# Pairing strands with a GntR-type protein

A valine on one of the target's strands stood out in this site, ringed by side chains from separate strands of the starting binder. The target was an HTH gntR-type domain-containing protein from Streptosporangiales, and its partner was a minibinder of 64 residues.

Target sequence: MIDRESYTPVHQQVADILRARIDQGELAPGEKLASEGRLAQEFEVGRDTIRDAIAVLRAEGRIVTERRVGSWVREPRQLVPVDVVGPARVTAHIPSPEERRRLGVGQGVAVLRVEREGQEPMLLAGDRAVLVIPGA

Starting binder: SKPPTRVRLFPQEGYTPTLTLTEKEDGSYDLEPELTDKDGNVLPADQIEVYWEDGILIIRQVPV

Here is the predicted structure of the unmutated complex.
Amino acid sequence: MIDRESYTPVHQQVADILRARIDQGELAPGEKLASEGRLAQEFEVGRDTIRDAIAVLRAEGRIVTERRVGSWVREPRQLVPVDVVGPARVTAHIPSPEERRRLGVGQGVAVLRVEREGQEPMLLAGDRAVLVIPGA
Amino acid sequence: SKPPTRVRLFPQEGYTPTLTLTEKEDGSYDLEPELTDKDGNVLPADQIEVYWEDGILIIRQVPV
Repeated sequence: MIDRESYTPVHQQVADILRARIDQGELAPGEKLASEGRLAQEFEVGRDTIRDAIAVLRAEGRIVTERRVGSWVREPRQLVPVDVVGPARVTAHIPSPEERRRLGVGQGVAVLRVEREGQEPMLLAGDRAVLVIPGA
Repeated sequence: SKPPTRVRLFPQEGYTPTLTLTEKEDGSYDLEPELTDKDGNVLPADQIEVYWEDGILIIRQVPV
């Protein structure tokens, strides 16, 4: 239930509810989400709020969106371990549409940039990779 | 002898988490998370959330 007196932003509360539905299996992997309009009616919020909530879940890799078609609960994937050894700087960002097309990642999928001295930056799909850091 | 740490970072539109791995004298690494807004400002440390989920260290923005 949305609590408008909470310190948590409304879009984050919507995202938390939908995340729980996904994690608990109420929304199954591969299931299509209701439209933004229907979700807005259900939660009694504006469409921009739903869009922001979906963006949170998409960045987490829980939802994928196909433009002009809809959004779906992402099928579970085995995370690929990626060793990061040595001093490094890892930055996570949501790619621009041009970067998304060039890199072949889904809409809203984060890209991890791993920078290490003397090496070219490594780019990883954030919904498929888990960083493995020895001795941390 | 420590087990390796598994980490995932989750950006939000307008916010960029960064994780810096700094080598310590004993060969291990300090993990230094940082959050930057869309204008490039480094946000206060209490706006970044670091927690464990299913054996993975999760780094994201604290809900605001």

That valine was V130, and around it lay binder residues R6, R8 and I56. The binder's first strand made backbone hydrogen bonds with target L131 and I133, while its second paired with target A88, V90 and A92. Each candidate below made one change to the best design so far. All structures and binding outcomes were computed, not measured.

## The paired strands

T18D, in the binder's second strand, sent predicted binding sharply down. The threonine had rested against target R89, whereas the aspartate variant could not be placed reliably on the target. An acid beside an arginine may look attractive, but aspartate suits a strand much less well than β-branched threonine, so it may have unsettled the pairing. T18 stayed.

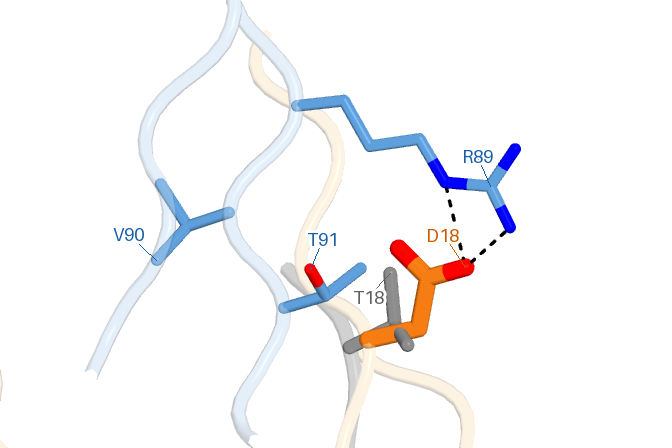
T18D, with the old side chain in gray, the new one in orange, and target R89, V90 and T91 in blue. Here and below, any dashes link polar atoms that lie close in one sampled model; only those that persist from model to model count as bonds in the text.

With R6Y in the first strand, the candidate was expected to match the best design so far. Arginine had lain against target V130. Tyrosine covered both V130 and V132, and binder F10 picked up target A59. The nonpolar stem of arginine may already have supplied what this patch needed, and the change was dropped.

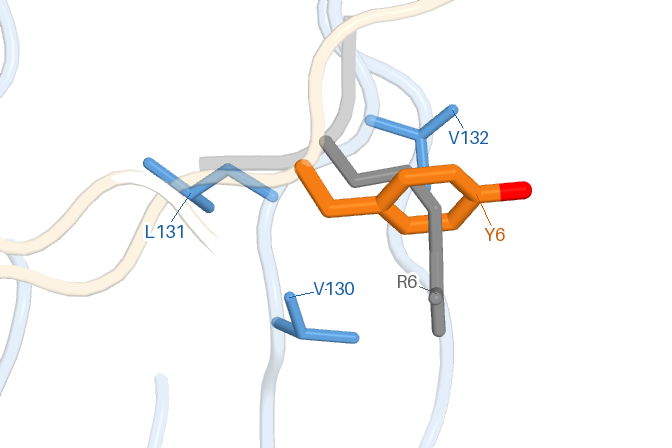
R6Y beside target V130, L131 and V132.

The E23L variant, altered in the second strand, was predicted to associate about as readily as the best design so far. Both side chains only grazed target P87, which probably left leucine little to bury. Binder S28 lost its contact with target G135, and binder Y29 lost its packing on P87 and its backbone bond to G135, at no evident cost. E23 was retained.

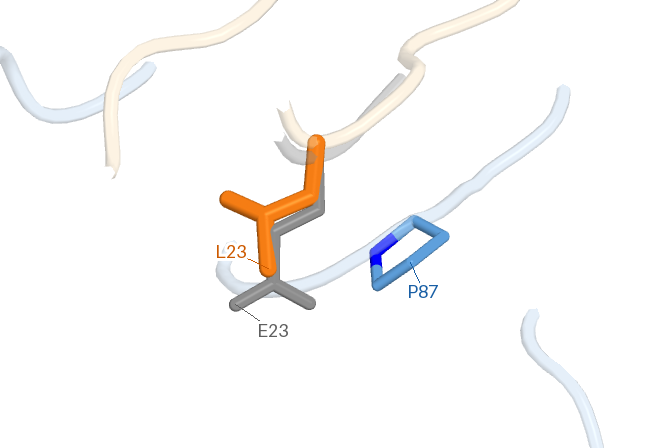
E23L near target P87.

## The two ends of the pairing

Y29M, in the third strand, made the modelled interaction stronger than that of the best design so far. Tyrosine had leaned on target G86 and P87 and hydrogen-bonded to the G86 backbone. Methionine gave up that bond and P87, kept the backbone bond to target G135, and settled among G86, I133, G135 and A136. Elsewhere, binder F10 gained target A59 and binder P63 gained target P9, while binder S28 left G135. A flexible nonpolar chain may have fitted between the target's loop and tail better than a rigid ring. The change was carried forward.

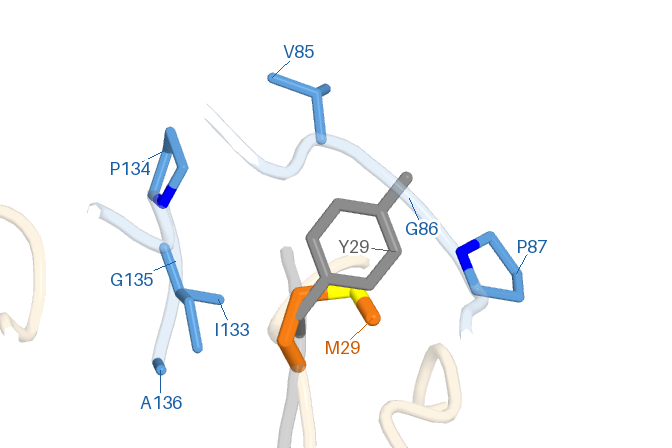
Y29M among target V85, G86, P87, I133, P134, G135 and A136.

P11V, in the loop after the first strand, left computed binding essentially unchanged. Proline had touched target A92, H93, I94 and A110, and valine kept all but H93. Binder L9 also lost target V90, and binder P63 lost target P9 and Q12. One small nonpolar residue apparently stood in for another, and the change was not taken.

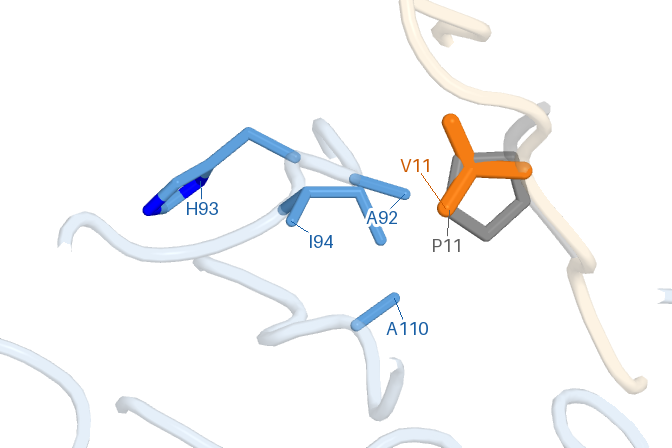
P11V beside target A92, H93, I94 and A110.

P17E, at the start of the second strand, gave a stronger predicted binder than the best design so far. Glutamate kept the backbone bond to target A92 but lacked proline's packing there. Nearby, binder E13 reached target I94 and binder T16 reached target T91, while binder L9, P11 and P63 lost target V90, I94 and Q12, respectively. Since the acid found no charged partner, the benefit may have come from removing proline, whose ring restricts the backbone, and letting the adjacent residues resettle. E17 joined M29 in the design.

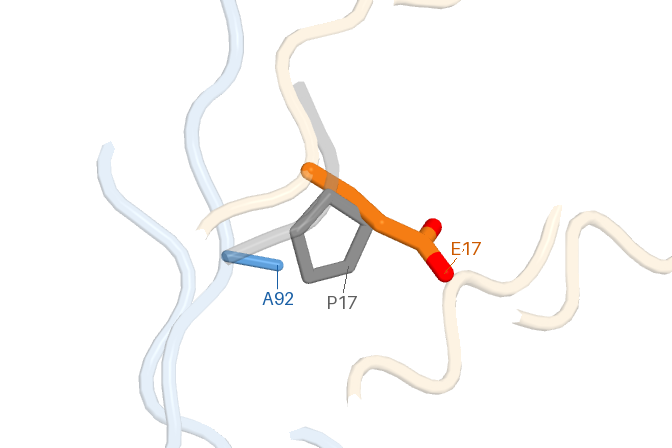
P17E next to target A92.

## Side chains along the strands

With L21I, in the second strand, predicted binding stayed put. Leucine had contacted target V84, P87, A88 and I133. Isoleucine reached only A88 and I133, but preserved the backbone bond to A88. That bond and a nonpolar contact with I133 may have been enough, and L21 remained.

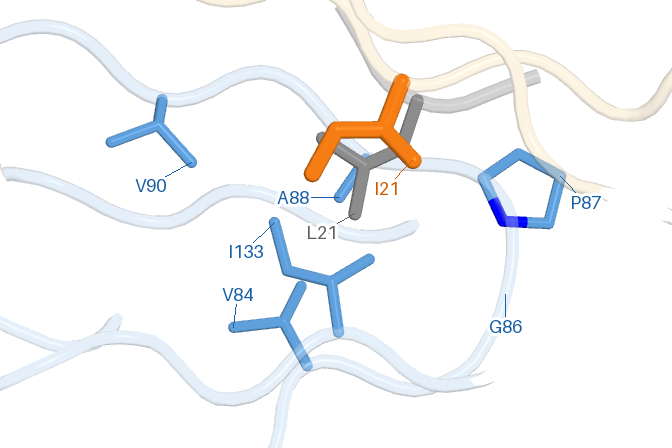
L21I among target V84, G86, P87, A88, V90 and I133.

Had R6M gone ahead, it would have been expected to equal the best design so far. Methionine lay against target V130 just as arginine had. Together with the tyrosine result, this suggested that the position offered the valine a nonpolar surface and that its charge mattered little. Arginine was kept.

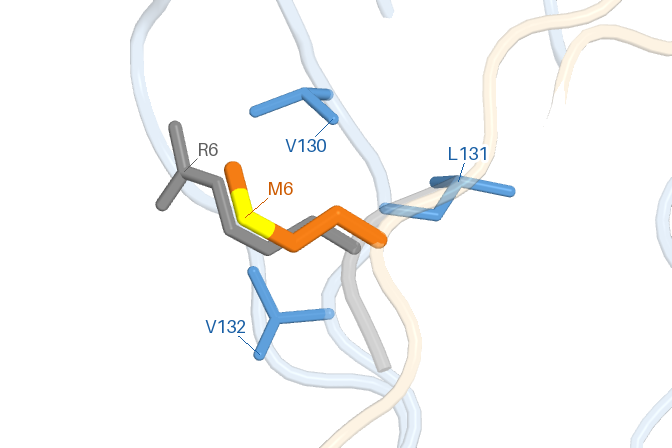
R6M beside target V130, L131 and V132.

The T18V variant was modelled as associating about as readily as the best design so far. Both residues touched target R89 and T91. Valine has the branched shape of threonine without its hydroxyl, so this result and the aspartate one pointed to a need for a strand-friendly shape rather than a polar group. T18 again stayed.

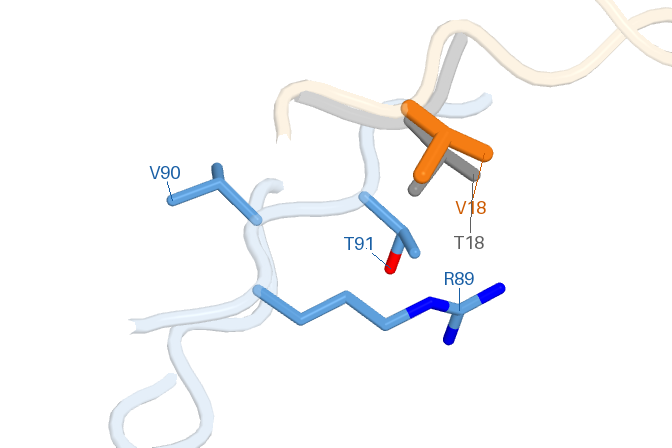
T18V across from target R89, V90 and T91.

Y15F, in the loop before the second strand, made the predicted interaction neither stronger nor weaker. Either ring merely brushed target A92 and H93, so the hydroxyl probably had little to do at the interface. Binder P63 lost target P9, and the change was set aside.

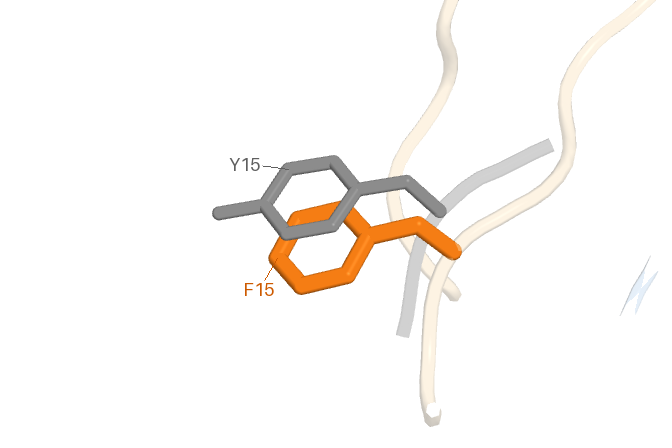
Y15F, with no target residue near enough to be drawn.

In computed binding, the L19I variant was unchanged. This second-strand position kept its backbone bond to target V90, and isoleucine added packing against that residue. Meanwhile, binder L31 lost target I133 and binder P63 lost target P9. The gain and losses may have offset each other, and leucine was retained.

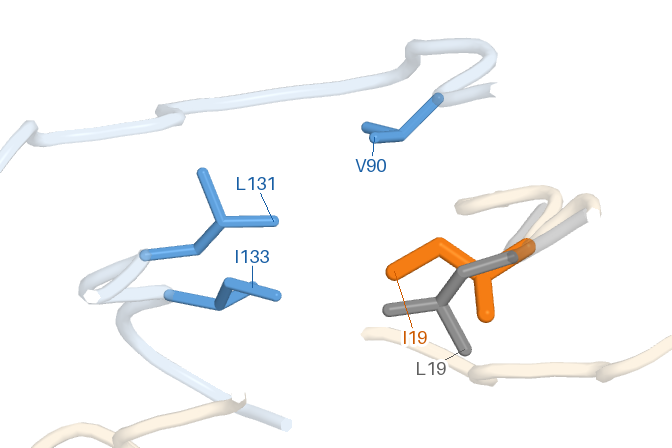
L19I beside target V90, L131 and I133.

## The first loop and the outer flank

P11V, now tried in a design carrying E17, gave a stronger predicted binder than the best design so far. Proline had touched target A92, H93 and A110, and valine kept only A92 and H93. Farther off, binder E53 gained a salt bridge with target R62 and binder R60 came against target E60, while binder T16 and P63 lost target T91 and P9. The local contacts did not explain the gain. The same change had been neutral with P17 present, so removing both prolines may have let the loop seat the binder differently. V11 was carried forward.

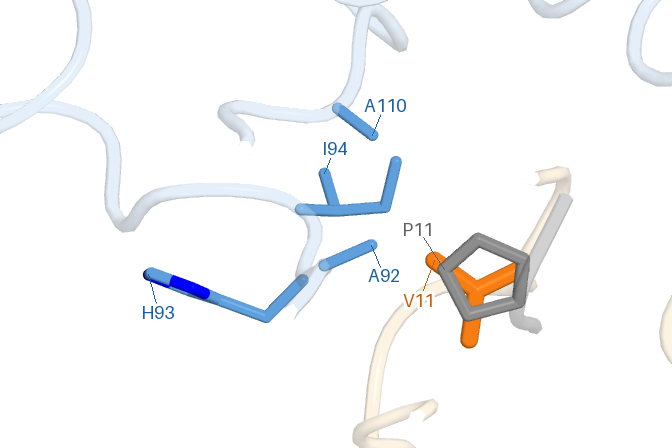
P11V with target A92, H93, I94 and A110.

With I56R, in the fifth strand, predicted binding fell steeply. Isoleucine had rested on target V130, whereas arginine lost that contact and brought its positive charge close to target R62. The salt bridge from binder E53 to R62 vanished, as did the bond from binder R8 to the backbone of target G126 and the packing of binder R60 on target E60. Charge repulsion and the loss of nonpolar cover on V130 probably disturbed this whole flank. I56 stayed.

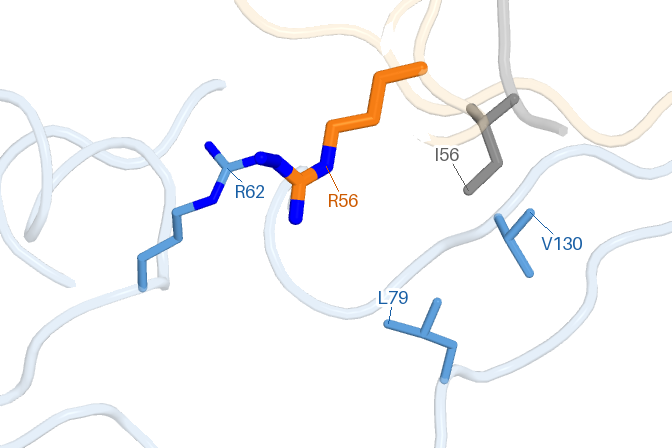
I56R near target R62, L79 and V130.

E17D was expected to draw level with the best design so far. The shorter acid made the same backbone bond to target A92, so the reach of glutamate seemed unimportant. Aspartate was tolerated here, unlike at binder position 18, perhaps because the start of a strand is less demanding. E17 was kept.

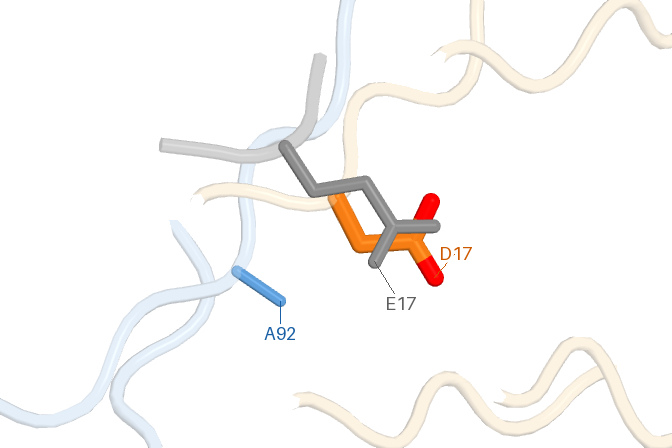
E17D next to target A92.

The E53K variant, altered in the fourth strand, was predicted to associate about as readily as the best design so far. Glutamate had formed a salt bridge with target R62 but also sat near the like charge of target D23. Lysine made no lasting contact with the target. Losing an attraction and a repulsion together may have evened out, and the change was dropped.

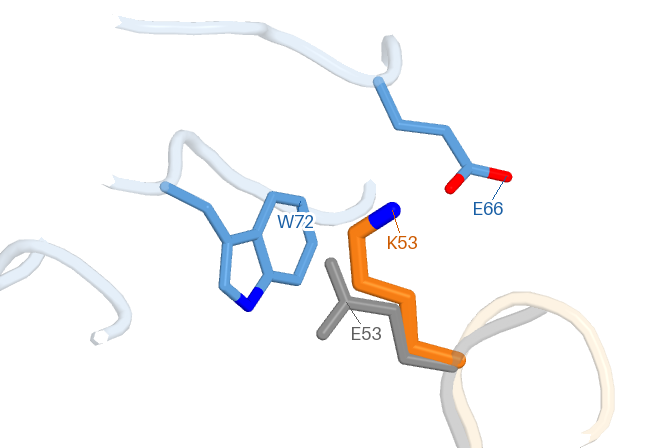
E53K, with the old binder laid onto the new pose and target E66 and W72 drawn.

Relative to the best design so far, P63A neither strengthened nor weakened the modelled interaction. Near the binder's C terminus, proline had touched target Q12, and alanine touched both H11 and Q12. Contacts from this tail had come and gone in earlier candidates, suggesting that it contributed little. P63 remained.

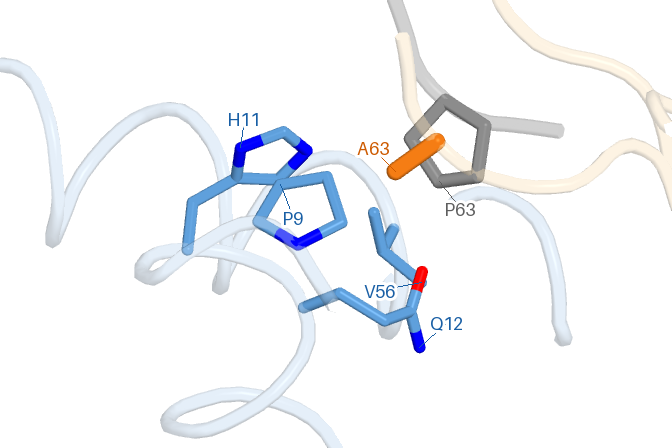
P63A near target P9, H11, Q12 and V56.

E17A left predicted binding about the same. Alanine preserved the backbone bond to target A92, although binder R6 lost target V130. With glutamate, aspartate and alanine all comparable, the earlier gain at this position most likely came from losing proline rather than adding charge. The change was not adopted.

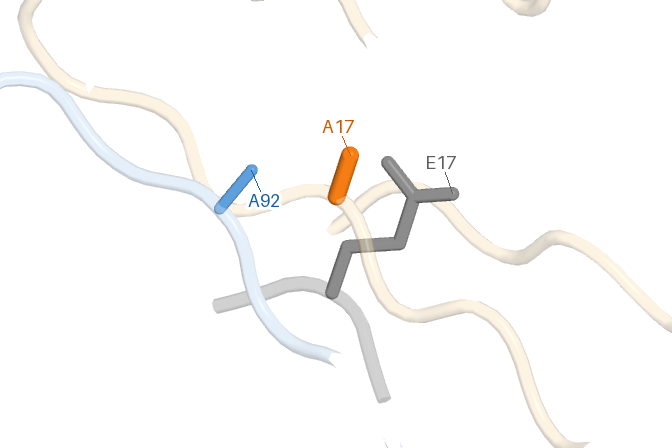
E17A next to target A92.

## The whole interface

The best design overall carried P11V+P17E+Y29M and was predicted to bind far better than the starting binder.

Final binder: SKPPTRVRLFVQEGYTETLTLTEKEDGSMDLEPELTDKDGNVLPADQIEVYWEDGILIIRQVPV

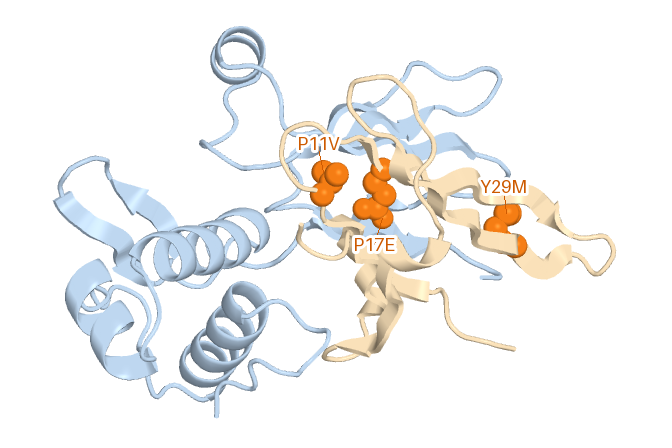
The final complex, with the target in pale blue, the binder in pale orange, and the side chains that differ from the start as orange spheres.

The predictions favored a binder that paired backbone to backbone with the target: binder T5 and V7 with target I133 and L131, and binder positions 17, 19 and 21 with target A92, V90 and A88. Along the second strand, they accepted β-branched threonine or valine at 18 and either leucine or isoleucine at 19 and 21. They preferred flexible, nonpolar methionine to tyrosine at 29, a residue other than proline at 17 and, once that proline was gone, valine at 11.

Around target V130, they favored nonpolar isoleucine at binder position 56, while arginine, tyrosine and methionine served alike at 6. Binder positions 15, 23, 53 and 63 were indifferent to the changes tried. The changes to avoid, by these predictions, were aspartate at 18, within the paired strand, and arginine at 56, beside target R62.